Target, a bacterial transcriptional regulator: MTDAELFRALGNDRRLQILAWLKDPTAHFPPQRDGDLIEDGVCGQLIAEKLGINASTLSEHMRVLQGCGLVIAKRIKQWTFYRRNGERLQALASIVGGI

Starting design, a minibinder: MNKKEIKKEIKEIGKEVKKAEKEKDKKKKEEMGKKVKEKMIKLSEEIIKDLGGDESDKKLLEKIKKLESKKVGIIYAILNLIFLRRQN

This is the structural model for those sequences.
């Protein structure tokens, strides 16, 4: 991972907020009709609504986070659900710290 | 510091990082980078102390200290990584 890729992922307030919410989604989002908040993740529409942004802008943020492995996407029917990849976050700490 | 105060300071530091990256005057840019790096070191120390940082967080802080002050973007990303690890 390059310095630019790391900063792109973790240098944005909106993306940091998404990652914080996804650590404990039941504390921040209502129960979903389709997809379990913990097992499947949070529906993209709920995240976009909570941020006050449109679907296109949300998709751009999620593409950046998926690209570095910090978020895992799961498609159920026509909806995409996102959960945080805690293992990747821990691996990044080791890579960046030079362990 | 509590998590709310830390989050606010990270946001203000982010504005300073963006300003430093946009600065065209080489001398002024270097001064801005040094100042904001020092703030990021101090805040990283506060996060580790107040939110119970582990050995991995301490290694990340040492990485911040070793990075040149012109690399404000990557230093900021590492600061955010420390904070993300200590949230919740």
């Amino acid at each position: 991972m390059t310095d630019a890729e790391l900063f792109r992922a973790l240098g944005n307030d909106r993306r940091l907020q998404i990652l914080a919410w996804l650590k404990d989604p039941t504390a921040h989002f209502p129960p979903q009709r389709d997809g379990d908040l913990i097992e499947d993740g949070v529906c993209g529409q709920l995240i976009a609504e909570k941020l006050g942004i449109n679907a296109s802008t949300l998709s751009e943020h999620m593409r950046v986070l998926q690209g570095c492995g910090l978020v895992i996407a799961k498609r159920i029917k026509q909806w995409t659900f996102y959960r945080r990849n805690g293992e990747r976050l821990q691996a990044l700490a080791s890579i960046v710290g030079g362990i | 510091m509590n998590k709310k105060e830390i989050k606010k300071e990270i946001k203000e530091i982010g504005k300073e990082v963006k300003k430093a990256e946009k600065e065209k005057d080489k001398k002024k840019k270097e001064e801005m980078g040094k100042k904001v790096k020092e703030k990021m070191i101090k805040l990283s120390e506060e996060i580790i102390k107040d939110l119970g940082g582990d050995e991995s967080d301490k290694k990340l802080l040492e990485k911040i200290k070793k990075l040149e002050s012109k690399k404000v973007g990557i230093i900021y990303a590492i600061l955010n990584l420390i904070f993300l690890r200590r949230q919740n």

All structures and binding outcomes here are predictions from modelled interfaces, not measurements.

The first variant, N80→Y in the binder, was predicted to be highly detrimental. In helix 4 of the starting design, N80 hydrogen-bonded to the backbone of target L10 and rested against target L16. The variant had no reliable docked structure, perhaps because a bulky ring cannot replace a small amide so close to the target backbone. The starting design remained the baseline.

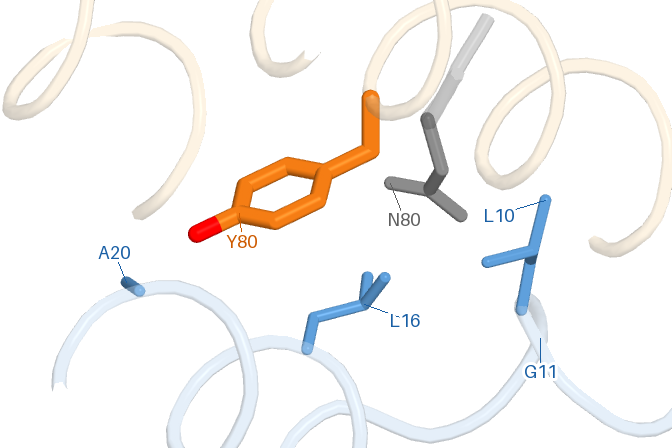
N80→Y near target L10, G11, L16 and A20, with the old side chain gray, the new one orange and target residues blue. Each close-up shows one of several predicted models, with close polar atoms joined by dashes; the text counts only contacts that most of the models share.

The prediction for K7→A/K63→R/L84→A was a large loss, with no dependable binding mode. Binder K7, in helix 1, had hydrogen-bonded to target Q17, while K63 in helix 3 only grazed target V96. L84, in helix 4, had packed against target L16 and L19. The alanines probably gave up both that bond and that packing, but the effects could not be separated.

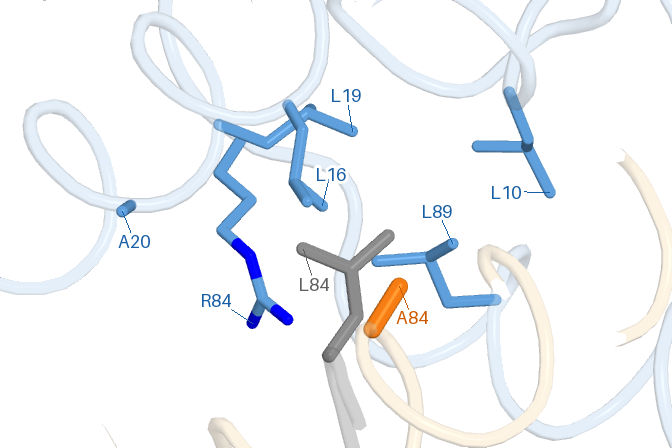
L84→A among target L10, L16, L19, A20, R84 and L89.

Once S56→E/S69→A/F83→Y was made, the predicted interaction was strengthened. In helix 3, S56 had only brushed target I99, whereas the longer E56 hydrogen-bonded to target S94. Y83 in helix 4 packed against target L16, where F83 had made no stable contact, and loop position 69 stayed off the interface. Binder A77 also gained packing with target L10, and Q87 with target A20 and K23. No single mutation could be credited, and all three entered the baseline.

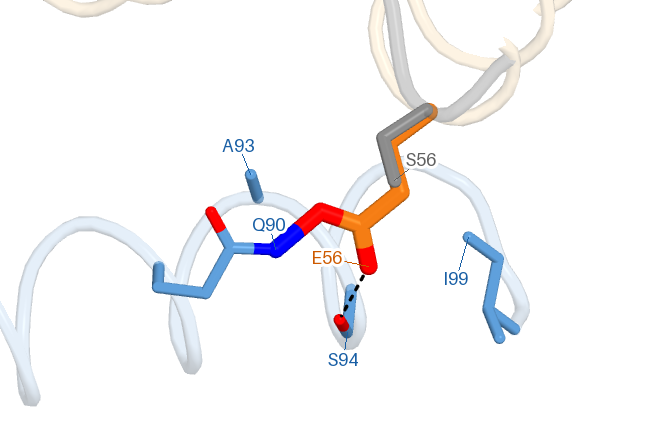
S56→E beside target Q90, A93, S94 and I99.

E68→G was computed to be unfavorable. This binder loop position had no lasting contact with the target as either residue, so the contacts do not explain the loss. Glycine may have made the loop leading into helix 4 too flexible.

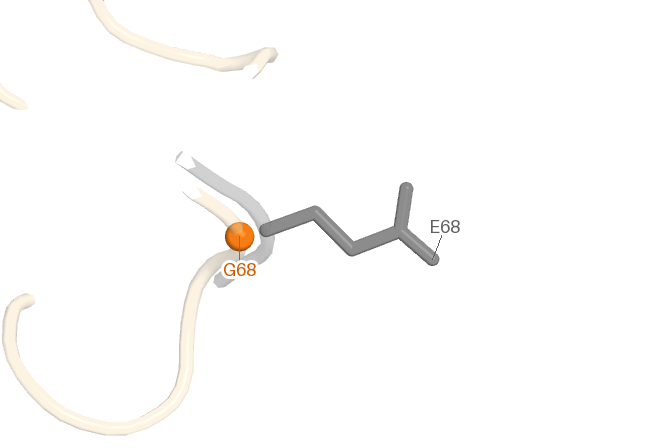
E68→G, with no target residue close enough to be drawn.

The L81→K form of the binder was expected to grip the target far less tightly. L81 sat in the middle of the helix 4 binding face, against target L10, L89, L92 and A93. Lysine would bury a charge in that nonpolar patch, which likely explains why the variant could not be docked with confidence.

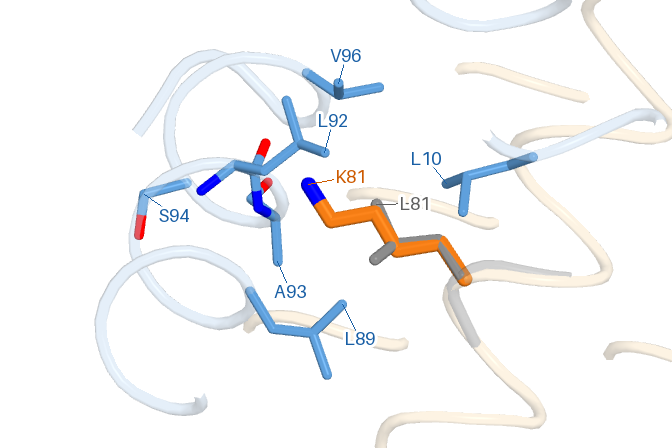
L81→K, laid onto the earlier design's pose, among target L10, L89, L92, A93 and V96.

Grafting K18→D/L60→I/L84→I onto the baseline greatly loosened its predicted grip. Position 18 in helix 1 stayed clear of the target, and I60 in helix 3 kept the leucine's contacts with target A93 and V96. I84 still touched target L16, L19 and L89 but no longer A20. Binder A77 traded target L10 for F7, L81 lost target L89, and N88 picked up target K23. Branching near the backbone may have unsettled helix 4, though these modest shifts do not clearly account for so large a drop.

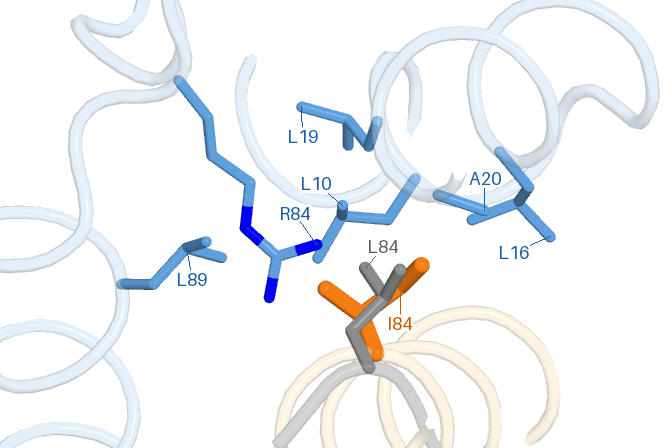
L84→I among target L10, L16, L19, A20, R84 and L89.

The K63→I variant was modelled as severely detrimental and yielded no trustworthy complex. K63 had made only glancing contact with target V96, so lost contacts explain little. A long, flexible, charged side chain may suit this edge of helix 3 better than a rigid, branched one.

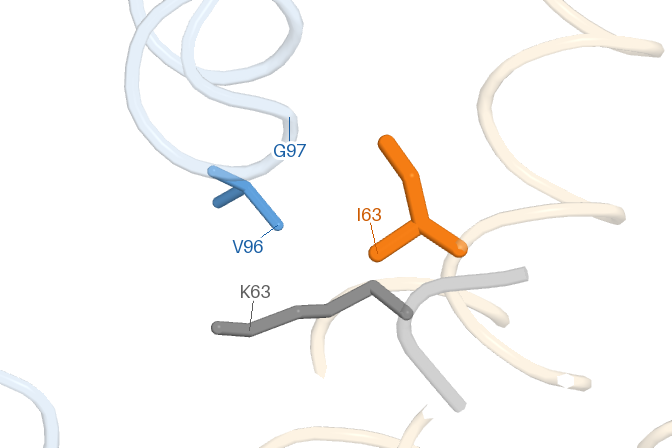
K63→I next to target V96 and G97.

For K22→A/I78→L/Y83→F, the computed result was a large loss. Binder K22 had been away from the target, while in helix 4, I78 had packed against target V96 and Y83 against target L16. Although the helix 4 mutations were conservative, no convincing docked structure emerged, and the cause could not be assigned to any one change.

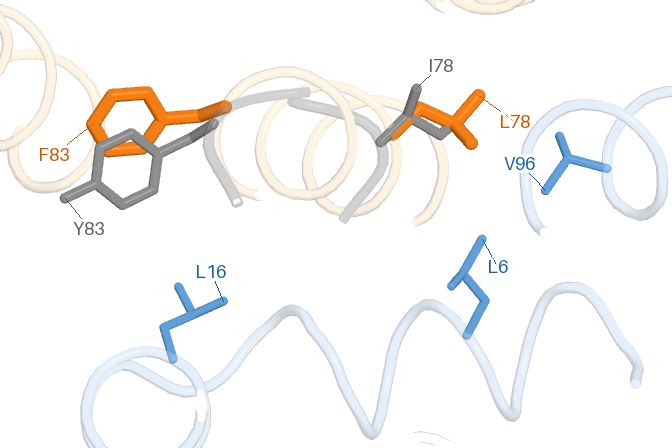
I78→L and Y83→F with target L6, L16 and V96.

With E21→A/I78→V/R85→D in place, the predicted interaction was badly undermined, leaving the binder's placement uncertain. E21 in helix 1 had only skimmed target F7, and I78 had met target V96. R85, late in helix 4, had hydrogen-bonded to target Q90 and lain against target A93. Aspartate is much shorter than arginine and opposite in charge, so it probably could do neither, although the other mutations may have contributed.

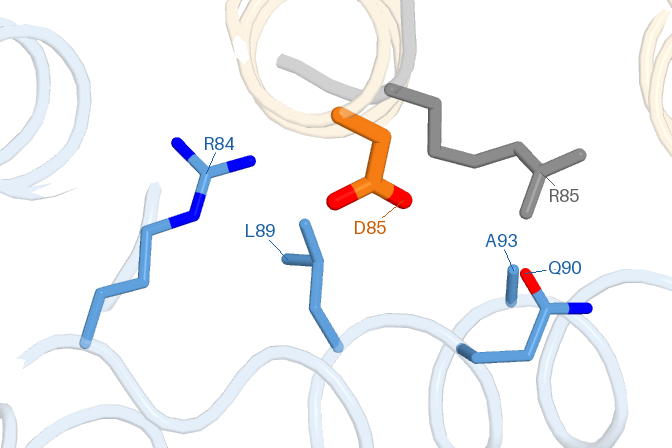
R85→D, laid onto the earlier design's pose, near target R84, L89, Q90 and A93.

Y76→F was unfavorable in the model. In helix 4, Y76 had laid its ring over target G11 and hydrogen-bonded to target D13. Phenylalanine kept the ring contact but lost the bond, and neighboring A77 lost target L10. Since only the hydroxyl was removed, that group appears useful here.

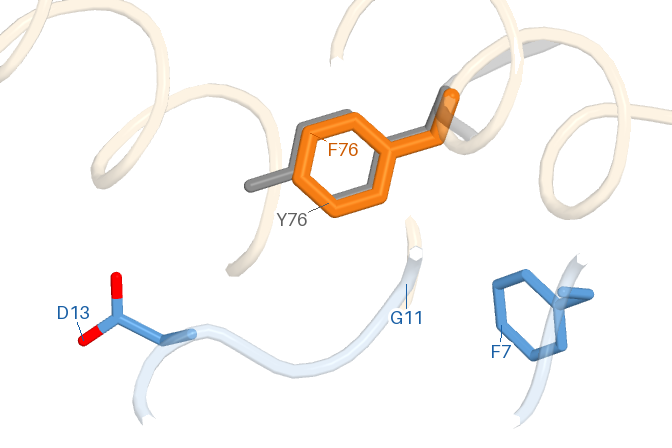
Y76→F beside target F7, G11 and D13.

The K7→I/L60→T/L81→I binder was predicted to hold the target less tightly. I7 touched target Q17 without the lysine's hydrogen bond. T60 kept target V96 but lost A93, and I81 kept target L10 and L92 but lost L89 and A93. Binder I74, A77 and R85 also lost contacts. New ones formed from binder I10, K11 and K63 to target L16, Q17 and V96, respectively, but apparently did not make up for the thinner central packing.

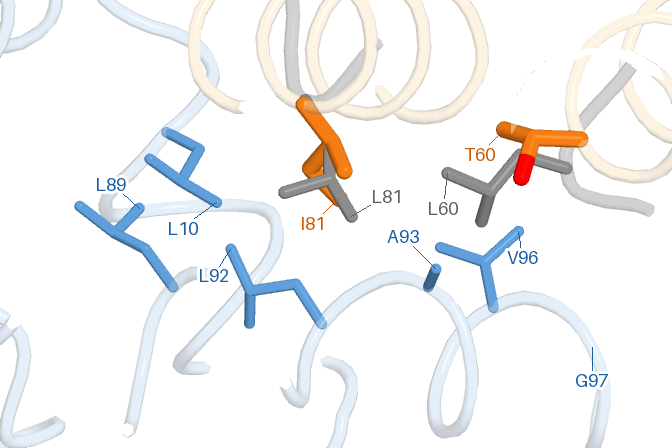
L81→I and L60→T against target L10, L89, L92, A93 and V96.

Adding E56→D/L60→Q/Y76→L sharply weakened the expected grip, and no credible complex was obtained. Each mutation altered an existing contact. Aspartate shortened the side chain that had reached target S94, glutamine put a polar group against target A93 and V96, and leucine removed the ring and hydroxyl that had met target G11 and D13. Any of these could have mattered.

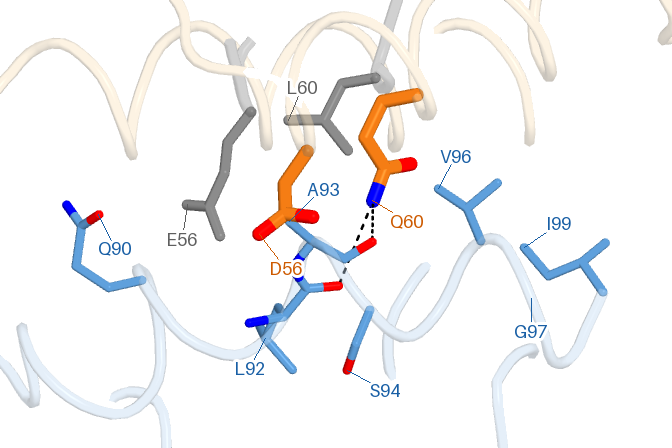
L60→Q and E56→D near target A93, S94, V96 and I99.

The L84→V variant came out as detrimental in the prediction. Valine kept the backbone hydrogen bond to target R84 and the packing with target L19 and L89, but fell short of L16 and A20. Along the binder, I74 gained target L6, A77 swapped target L10 for F7, and Q87 lost its packing with target K23. The smaller side chain seems to have underfilled this hydrophobic pocket.

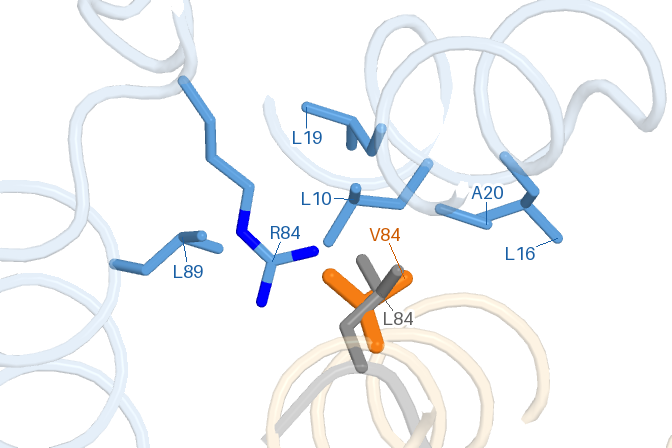
L84→V among target L10, L16, L19, A20, R84 and L89.

The binding call for L84→H was a large predicted loss, with no well-defined docking. Histidine offered a flat, polar ring to the leucine-lined pocket that L84 had occupied. Together with the valine result, this suggests that the site needs both leucine's reach and its nonpolar character.

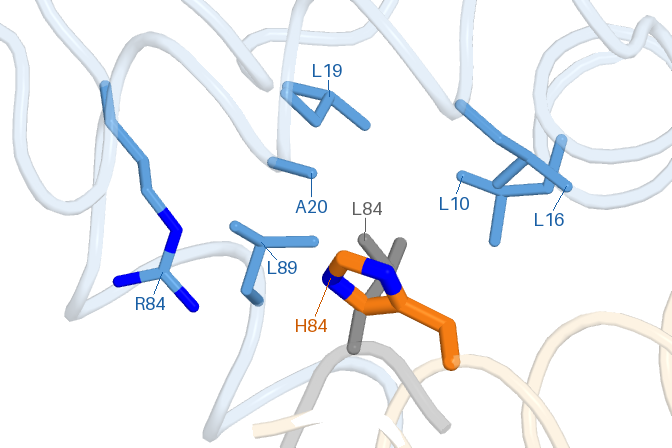
L84→H among target L10, L16, L19, A20, R84 and L89.

After K3→I/E46→K/Y83→F, the modelled interaction was weaker. Positions 3 and 46, in binder helices 1 and 2, made no steady target contact before or after. F83 lost the tyrosine's contact with target L16. Nearby, L81 lost target L92, and L84 lost both target L16 and its backbone bond to target R84. Tyrosine may help seat this end of helix 4, but its mutation was never tested alone.

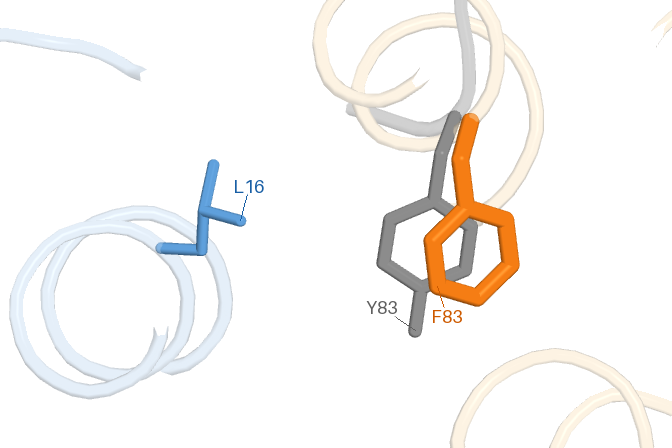
Y83→F next to target L16.

E56→I was predicted to be strongly favorable. It gave up the hydrogen bond to target S94 and instead packed against target A93 and I99, while binder K63 and L81 both gained packing with target V96. An exposed hydrogen bond competes with water, so covering this nonpolar surface was probably worth more. I56 was carried into the baseline.

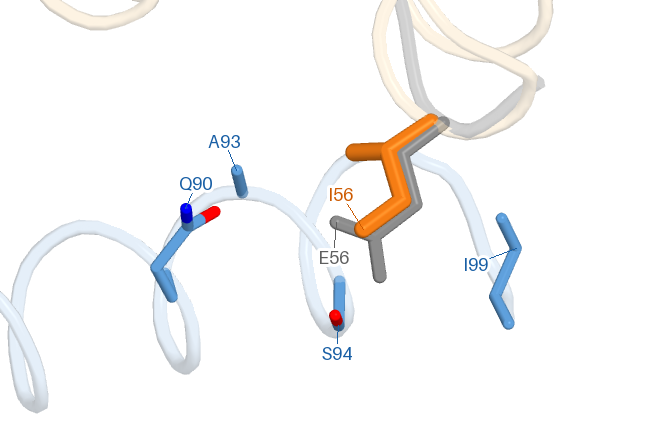
E56→I beside target Q90, A93, S94 and I99.

The K11→F form was computed to bind much less tightly and could not be placed reliably on the target. K11, in binder helix 1, had only lightly touched target D13. Phenylalanine may have removed a helpful positive charge near that aspartate or crowded the interface, but so faint a contact leaves the reason unclear.

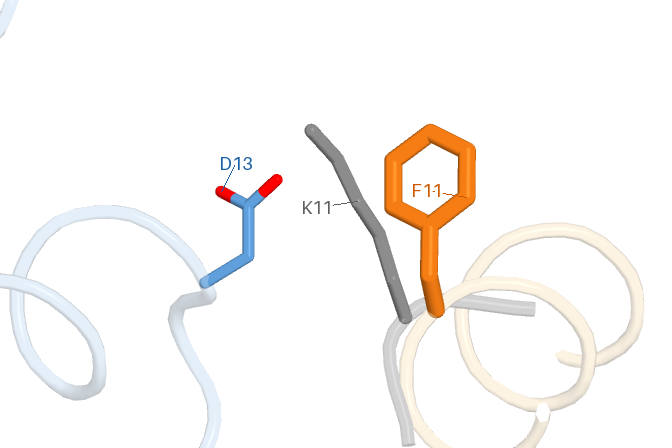
K11→F, laid onto the earlier design's pose, near target D13.

Introducing A77→V greatly loosened the modelled grip. In helix 4, A77 had fitted against target L6 and L10, and valine kept these while adding target F7. However, binder L81 lost target L89 and L92, and K63 lost target V96. The extra bulk seems to have wedged the helix away, gaining a local contact at the expense of deeper packing.

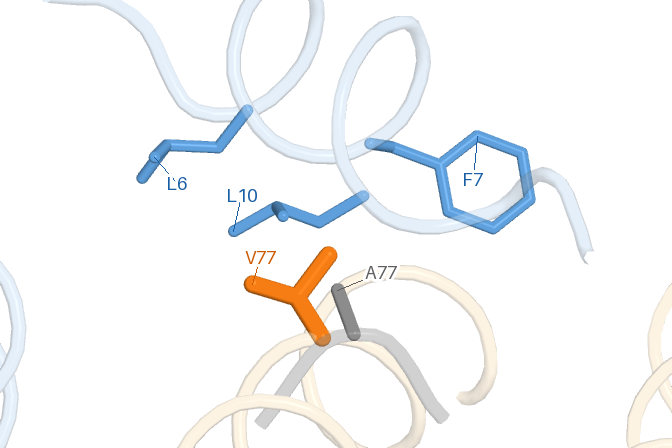
A77→V against target L6, F7 and L10.

The best design was the E56→I variant, which differed from the start by S56→I/S69→A/F83→Y. It had a confidently modelled interface and was predicted to bind far better than the starting design.

Final design: MNKKEIKKEIKEIGKEVKKAEKEKDKKKKEEMGKKVKEKMIKLSEEIIKDLGGDEIDKKLLEKIKKLEAKKVGIIYAILNLIYLRRQN

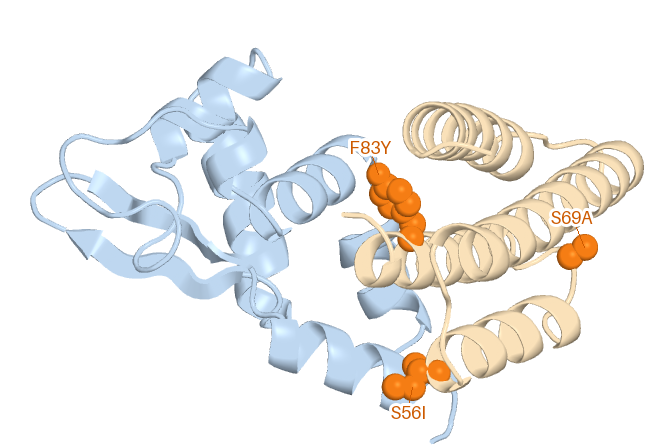
The final complex, with the target pale blue, the binder pale orange and side chains that differ from the start as orange spheres.

For this target, the predictions favor a closely fitted hydrophobic face on binder helix 4. They point to leucine at 81 against target L10, L89, L92, A93 and V96, leucine at 84 against target L16, L19, A20 and L89, and a small alanine at 77. Helix 3 extends this face, where isoleucine at 56, covering target A93 and I99, gave the clearest gain. L60 and I78 against target V96, and Y83 against target L16, are reasonable to keep, though they were changed only in combinations.

Around that core, the models prefer a compact N80 bonded to the target L10 backbone, tyrosine at 76 near target G11 and D13, and lysines at 11 and 63. The bonds from K7 to target Q17 and R85 to target Q90 also look useful, on less direct evidence. The predictions argue against charged or polar side chains at 81 and 84, shortening 84, added bulk at 77 or 80, and glycine at loop position 68.